The target is L-cysteine:1D-myo-inositol 2-amino-2-deoxy-alpha-D-glucopyranoside ligase from Rhodococcus, possibly just one domain of it: MLILSGATLTATLGTPGSVVHLCVRVPSSDRSLTVGAVRTLLVADLTRRVLEDVHRSQVTLTLLAPCPGSLVTPGNLDAWMIRPPVGVFDSADAAAAAVGAPVVLMVTAAGDETAEPALTVGGAVGSEPLDDLIHAGHDPLTLRCVLLSTHYRQQAPPTMETIADAARLLHRWRQRVADWSTHISVPMPADIIEAAYRAFDRNLDVPAVLDLMRHLESDAAIAPGAKFETFIHLDRVLAFDLTRDLGGPHS

The starting design is a 63-residue minibinder: MLNFKEYVKLLEKLSDDPELIEKQKKKFKDRIENFKKQGIIFDEYDNKISLKIFIKELKKRKQ

Predicted complex (target, then binder):
Amino acid sequence: MLILSGATLTATLGTPGSVVHLCVRVPSSDRSLTVGAVRTLLVADLTRRVLEDVHRSQVTLTLLAPCPGSLVTPGNLDAWMIRPPVGVFDSADAAAAAVGAPVVLMVTAAGDETAEPALTVGGAVGSEPLDDLIHAGHDPLTLRCVLLSTHYRQQAPPTMETIADAARLLHRWRQRVADWSTHISVPMPADIIEAAYRAFDRNLDVPAVLDLMRHLESDAAIAPGAKFETFIHLDRVLAFDLTRDLGGPHS
Amino acid sequence: MLNFKEYVKLLEKLSDDPELIEKQKKKFKDRIENFKKQGIIFDEYDNKISLKIFIKELKKRKQ
């Protein structure tokens, strides 16, 4: 089960047969998405993916946007590997009425107030504006990696250095996954999968999952086929598109 | 979700190379067997990855 805990939250989600109404609040009141707003969306998507893919729960995701015509469109969300919400609403009450079930968890920025149990997401510090990062040609999935690589309760540092580091990491992992794909399939190491599931289940500990993956990447005792299966399996939740190079031109 | 039979039909639509088809049939079967041993559900995400592996091998042979 997914266990989320903080100073004001204790929630257990993903019990067998549960249906979860997850709601995410976008704080973009000036109709511009900020890097912090995108991070809130990404943490909501991460929560959803743990529930759906690790626990096989049914999740309904709703989005709160203060202005209709927000920059959050299906095409924009797809570029970030964000699974689409069922609808956009101007209040949690409207979302609950439309879904026919109460919001069980609100994903929102730190400092926002809500009546629902809230998963509060730390902002982004030292960042250029989102529009400038996109205009400079940064891959949304590189930014996804940066913003999820720091624990969600902490502020993320999307600096030029951390963005470059994430771009190198994803390029390397996509190449390794493509190379490993040519080997025979080998079962995933049970201890690594169990540790990764535990890390996801205990407060969405992405840094611990990434550490497990870095150690697995360099472990010469583990068959390439097992590394392949493990990386693509964990990418169900991380959604870094680690299989991008399987059909790529240099493969 | 594609079962093995449906997967093989899809491979045969995409290639006439019997060696490549047999290699990918074995890999698909081995992946399913390994998931069963681990008690992990093999779903449409995993099917799509098996297909990506096959497409990669097709492109390699056309170079």

The site combines helical target residues, including S181, F228, E229, I232 and R236, with loops around R56, H183 to M188 and D241 to G248. The binder meets it with helix 2, helix 3 and the loop between them. Nothing here was measured: every structure and outcome is a computational prediction. Each trial mutates the best design so far, called the parent. Mutations are always in the binder, and residue numbers above 63 always belong to the target.

Trial 1 combines I49F and K59N in helix 3. I49 packs against the target's F228, I232 and T243, while K59 only grazes G247. Under these mutations, predicted binding is much worse. F49 keeps I232 and T243 but trades F228 for L246, N59 has no steady contact, and the binder's K52 loses its hydrogen bond to T243. The ring may be a poor fit here, though K59N could share the blame.

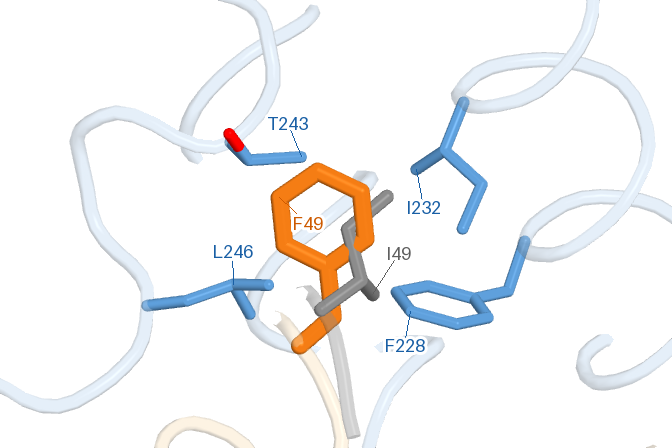
I49F beside target F228, I232, T243 and L246, with the old side chain gray, the new one orange and target residues blue. Each close-up shows one of several predicted models, with close polar atoms joined by dashes; the text counts only contacts that most of the models share.

Trial 2 is Q38L, in helix 2. The glutamine lies against the target's P187 and M188 and hydrogen-bonds to the M188 backbone. What Q38L produces in the model is tighter binding, and it becomes the parent. L38 packs on M188 and A190, and the binder's K56 picks up a hydrogen bond to the A178 backbone. Covering this nonpolar patch with leucine seems to be worth more than the glutamine's hydrogen bond.

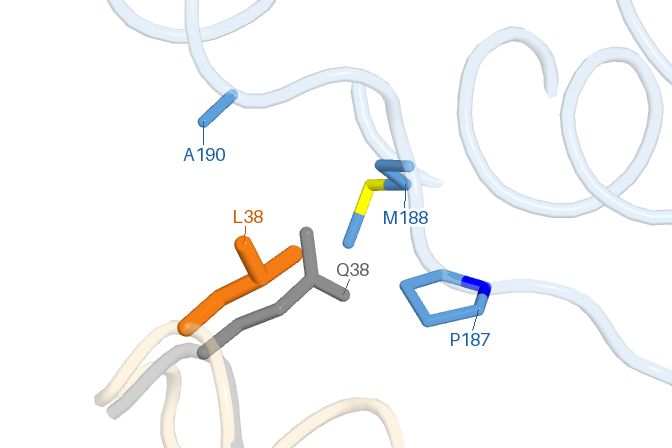
Q38L with target P187, M188 and A190.

Trial 3 pairs D46L with K52R in helix 3. D46 forms a salt bridge with the target's R236, and K52 hydrogen-bonds to T243 and packs on L246. In this variant, the binder's predicted hold is far weaker. L46 only brushes I232 and R236, and the binder's D43 loses its salt bridge to target R56. R52 keeps the lysine's partners and adds hydrogen bonds to the T243 and G247 backbones, so the missing acid is the likelier culprit.

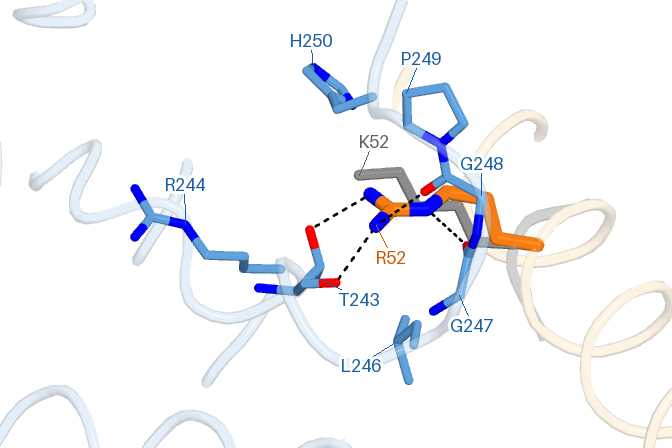
K52R with target T243, R244 and L246 through H250.

Trial 4 takes K52R with I53V. K52 again starts out on the target's T243 and L246, and I53 rests on F228. Modelled in complex, the variant seems no different as a binder, so the parent stays. R52 extends its hydrogen bonding to G247 and H250, while V53 touches S181, F228 and L246. The pair is tolerated, but the extra contacts bring no evident gain, perhaps because polar groups on an exposed loop are already well served by water.

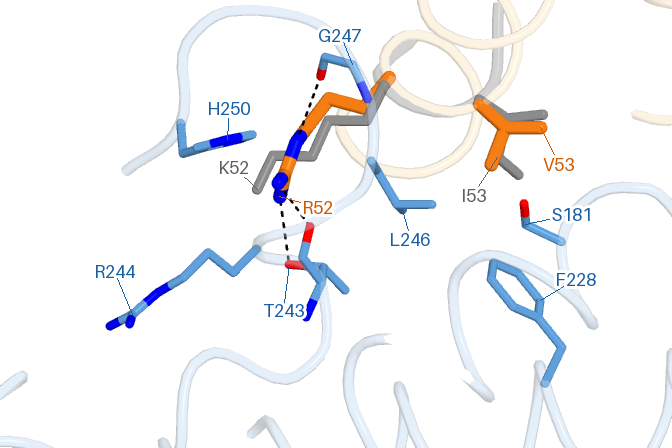
K52R and I53V with target S181, F228, T243, R244, L246, G247 and H250.

Trial 5 combines D43N and K52A. D43, in the binder's loop, makes salt bridges to target R56 and R236, and K52 supplies its hydrogen bond to T243. With these mutations, binding is expected to be much worse. N43 scarcely reaches R236, A52 keeps only L246, and the binder's Y45 stops packing on I232. Asparagine has roughly aspartate's shape without the charge, which suggests an electrostatic loss, but shortening K52 may also contribute.

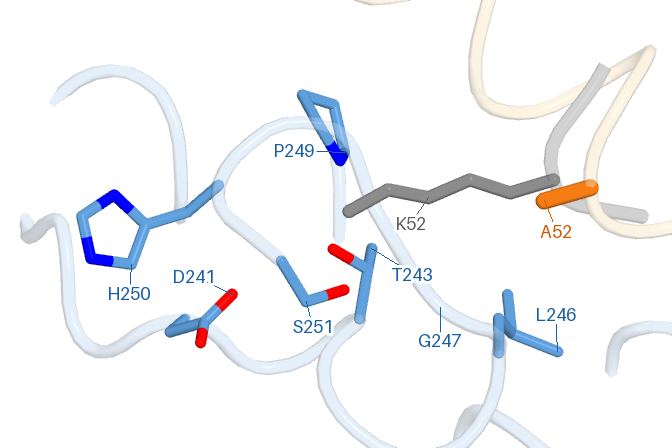
K52A with target D241, T243, L246, G247, P249, H250 and S251.

Trial 6 is D43L alone, replacing the aspartate that bridges target R56 and R236. The predicted result is far weaker binding. The model finds no reliable placement for the binder, so there are no new contacts to interpret. Leucine offers nothing to two positively charged side chains, and this time the loss belongs to position 43 alone.

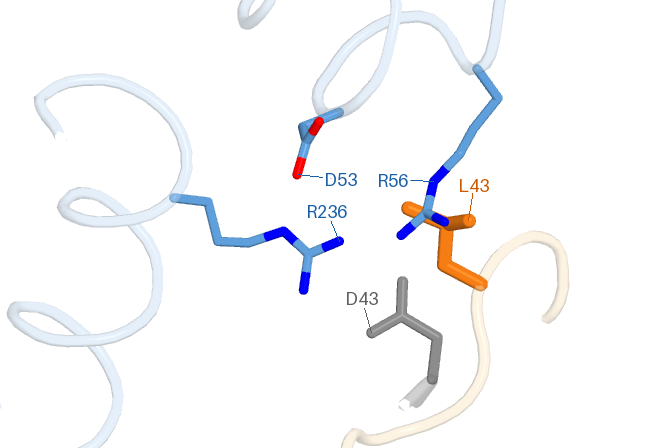
D43L overlaid on the parent's pose, with target D53, R56 and R236.

Trial 7 is N34M, in helix 2. N34 hydrogen-bonds to both the side chain and the backbone of target S185 and packs on P187. In the N34M variant, the computed hold on the target is much weaker. M34 still touches P187 and reaches E229, but the S185 hydrogen bonds are gone. A short amide can both donate and accept at this loop, and nonpolar packing apparently cannot replace that.

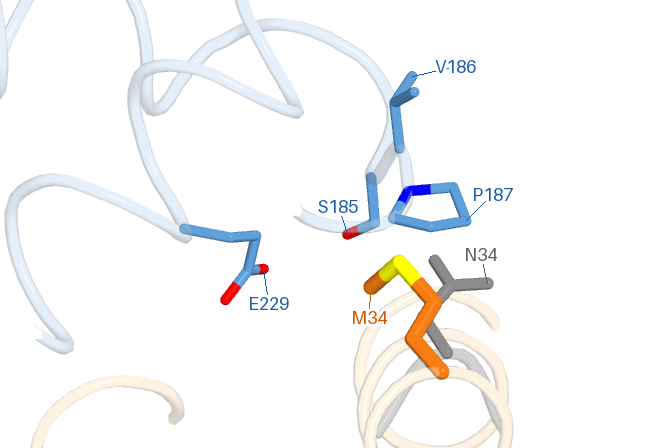
N34M with target S185, V186, P187 and E229.

Trial 8 puts K27E and N34P together in helix 2. K27 hydrogen-bonds to the target backbone at S181 and H183, and N34 holds S185 and P187. The modelled variant looks like a far weaker binder, and its position on the target is uncertain. Glutamate cannot donate to backbone carbonyls as lysine does, while proline removes the amide side chain and may distort the helix. Either could be enough.

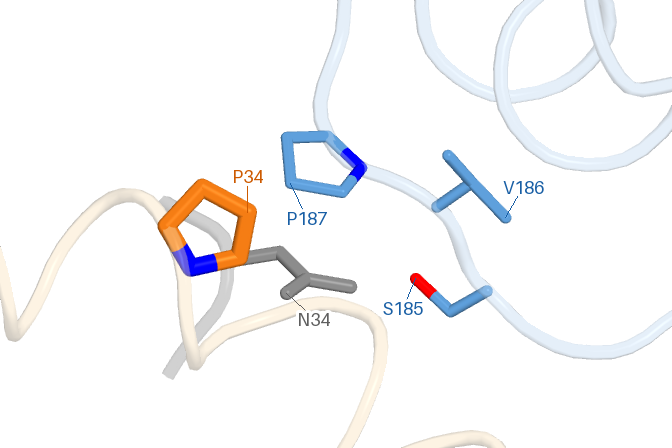
N34P overlaid on the parent's pose, with target S185, V186 and P187.

Trial 9 combines R31E and L38F, both in helix 2. R31 lies along the target's E229 and forms a salt bridge with it, while L38 covers M188 and A190. Under this pair, predicted binding is much worse, and no dependable complex emerges. Placing an acid opposite E229 probably turns attraction into repulsion. Whether phenylalanine would suit position 38 by itself remains open.

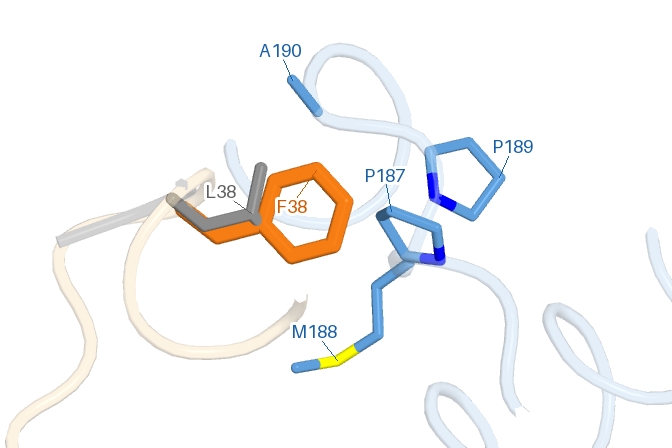
L38F overlaid on the parent's pose, with target P187, M188, P189 and A190.

Trial 10 is I49V, trimming the side chain that sits on target F228, I232 and T243. What I49V produces is essentially unaltered predicted binding, and the parent is kept. V49 lets go of T243 but retains F228 and I232, suggesting that those hydrophobic partners matter most. The binder's K56 also loses its hydrogen bond to A178, at no apparent cost.

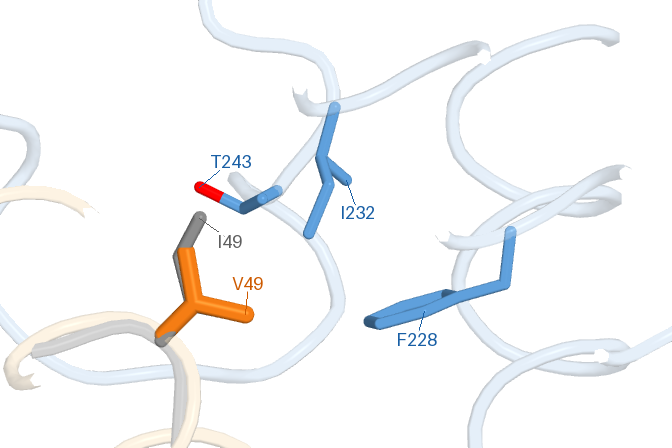
I49V with target F228, I232 and T243.

Trial 11 is K13E, in helix 1, where the lysine has no steady contact with the target. In the K13E variant, the binder's modelled hold is about the same, and the mutation is not carried forward. E13 makes no steady contact either. Reversing a charge presumably matters little this far from the interface.

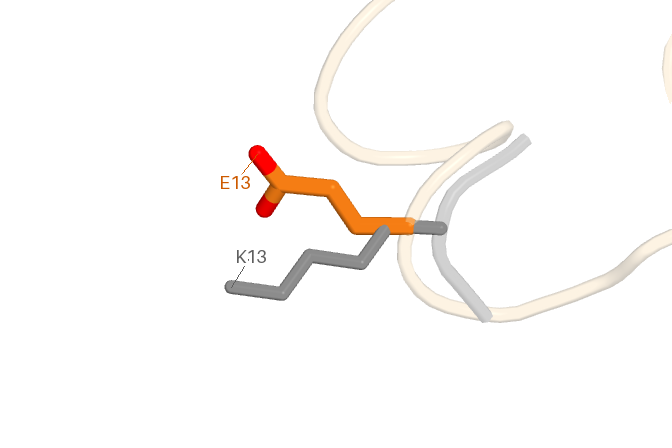
K13E, with no target residue near enough to draw.

Trial 12 pairs R31L with L38A. In the parent, R31 has its salt bridge to target E229 and L38 packs on M188 and A190. Modelled with the target, this variant appears to bind far more weakly. L31 still touches E229 but cannot pair with its charge, and A38 hardly reaches M188. The binder's N34 also switches its hydrogen bonding from S185 to E229. Several helix 2 contacts change together, so the loss cannot be assigned to one mutation.

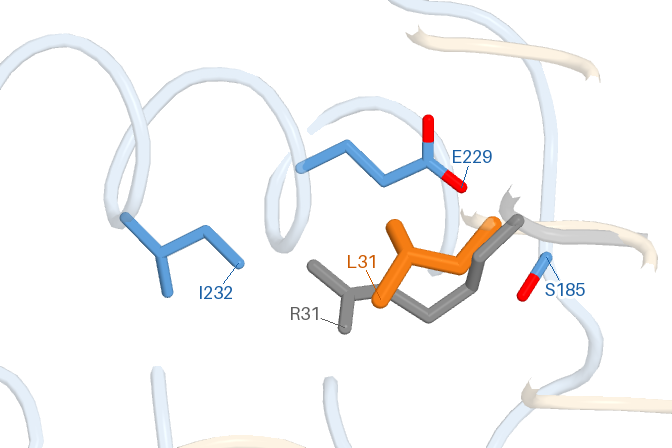
R31L with target S185, E229 and I232.

Trial 13 is I53N, changing a helix 3 residue that packs on target F228. Under I53N, binding is predicted to be worse. N53 gains a hydrogen bond to S181 but leaves F228. Since valine kept that contact in trial 4 and was tolerated alongside K52R, nonpolar cover for the ring seems more useful here than a new hydrogen bond.

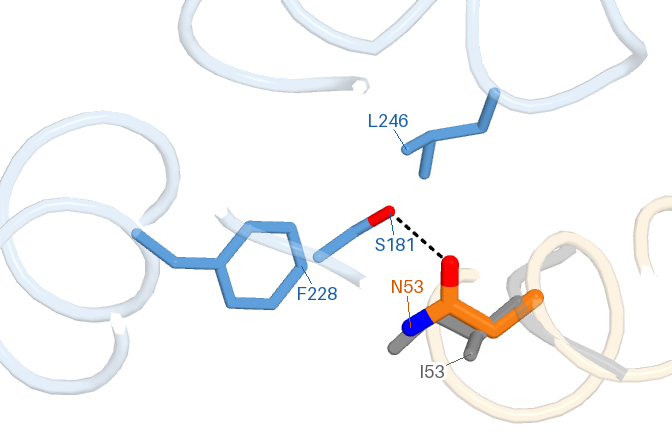
I53N with target S181, F228 and L246.

Trial 14 is D46T, at the aspartate paired with target R236. The model gives much weaker binding. T46 makes only glancing contact with R236, and the binder's Y45 no longer packs on I232. A small polar residue apparently cannot stand in for the negative charge, which supports the suspicion about D46L in trial 3.

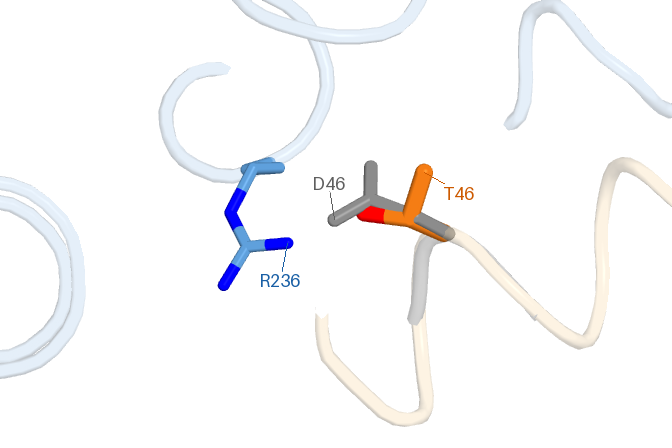
D46T with target R236.

Trial 15 is R31L alone, replacing the arginine that lies against target E229 and pairs with it. In the R31L variant, the predicted hold is far weaker, and the model cannot settle on a bound arrangement. This mutation is therefore enough for a large loss even with L38 intact. Every substitution tried at position 31 removes the positive charge, making the salt bridge the likely common factor.

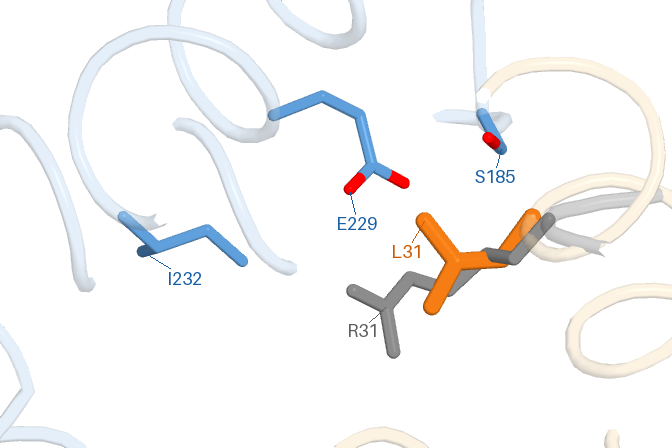
R31L overlaid on the parent's pose, with target S185, E229 and I232.

Trial 16 is D43P, at the loop residue that engages target R56 and R236. The modelled D43P variant is seemingly a much weaker binder, with no trustworthy docked structure. Proline could reshape the loop, but the simpler explanation is the one it shares with asparagine and leucine: none gives the arginines a negative partner.

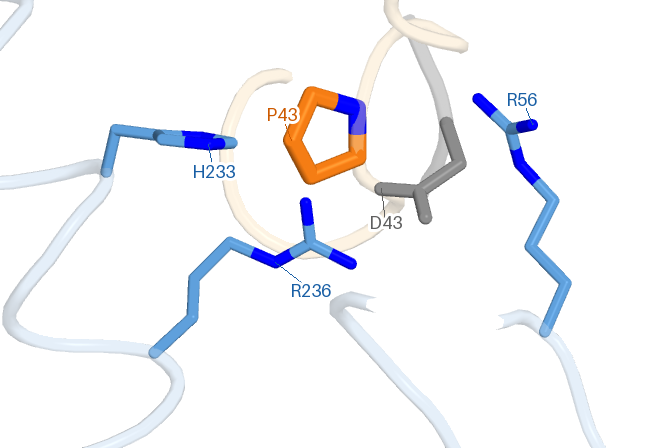
D43P with target R56, H233 and R236.

Trial 17 is I49L, swapping the residue on target F228, I232 and T243 for its isomer. Under I49L, computed binding is worse. L49 keeps I232 and T243 but loses F228, and the binder's Y45 comes away from I232. Phenylalanine also lost F228, whereas valine kept it. Branching at the beta carbon, common to isoleucine and valine, may be what fits this spot.

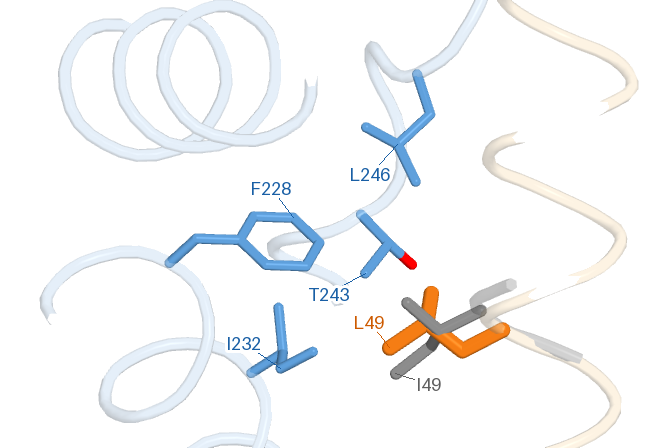
I49L with target F228, I232, T243 and L246.

Trial 18 combines N47F and K56H in helix 3. N47 has no steady target contact, while the binder's K56 packs on L246 and hydrogen-bonds to the A178 backbone. What the pair produces is tighter predicted binding, and both mutations are kept. H56 retains L246 without the A178 bond, and F47 makes no steady contact. Nearby, the binder's E57 now touches T182, K59 packs on G247, and K52 gains a hydrogen bond to the T243 backbone. Helix 3 may sit slightly differently, but the contacts do not reveal which mutation is responsible.

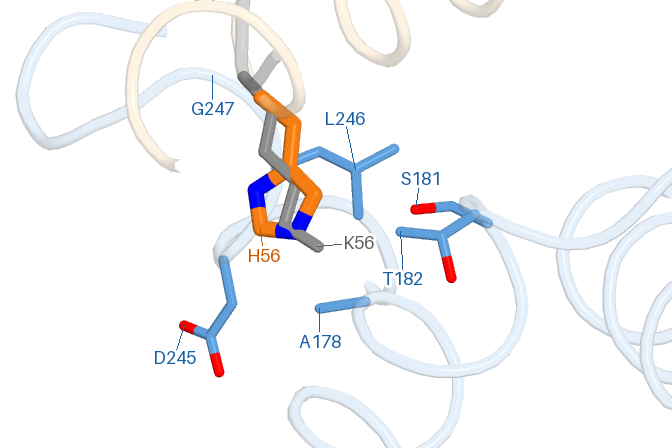
K56H with target A178, S181, T182, D245, L246 and G247.

The best design overall carries Q38L, N47F and K56H, and is predicted to bind better than the start, with a confidently modelled interface: MLNFKEYVKLLEKLSDDPELIEKQKKKFKDRIENFKKLGIIFDEYDFKISLKIFIHELKKRKQ

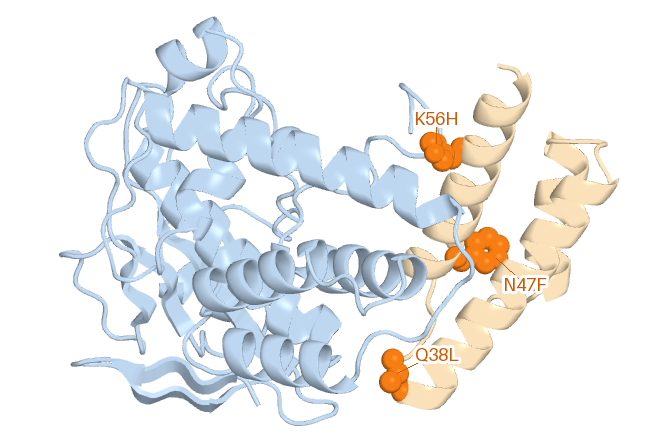
The whole final complex, with the target pale blue, the binder pale orange and side chains that differ from the start as orange spheres.

For this target, the predictions favor a set of matched polar anchors. Keep aspartate at binder position 43 for target R56 and R236, aspartate at 46 for R236, arginine at 31 for E229, and asparagine at 34 for S185. Every variant that replaces one of these is predicted to bind far more weakly. Binder K27, Y45 and K52 also make hydrogen bonds to the target in the best design, though none was changed on its own.

Around those anchors, the predictions favor well-fitted nonpolar side chains: leucine at 38 over M188 and A190, isoleucine or valine at 49 against F228 and I232, and a small aliphatic residue such as isoleucine at 53 on F228. Histidine at 56 and phenylalanine at 47 are supported only as a pair. Avoid neutralizing or reversing the anchor charges, putting leucine or probably an aromatic ring at 49, and giving up F228 packing to gain a hydrogen bond.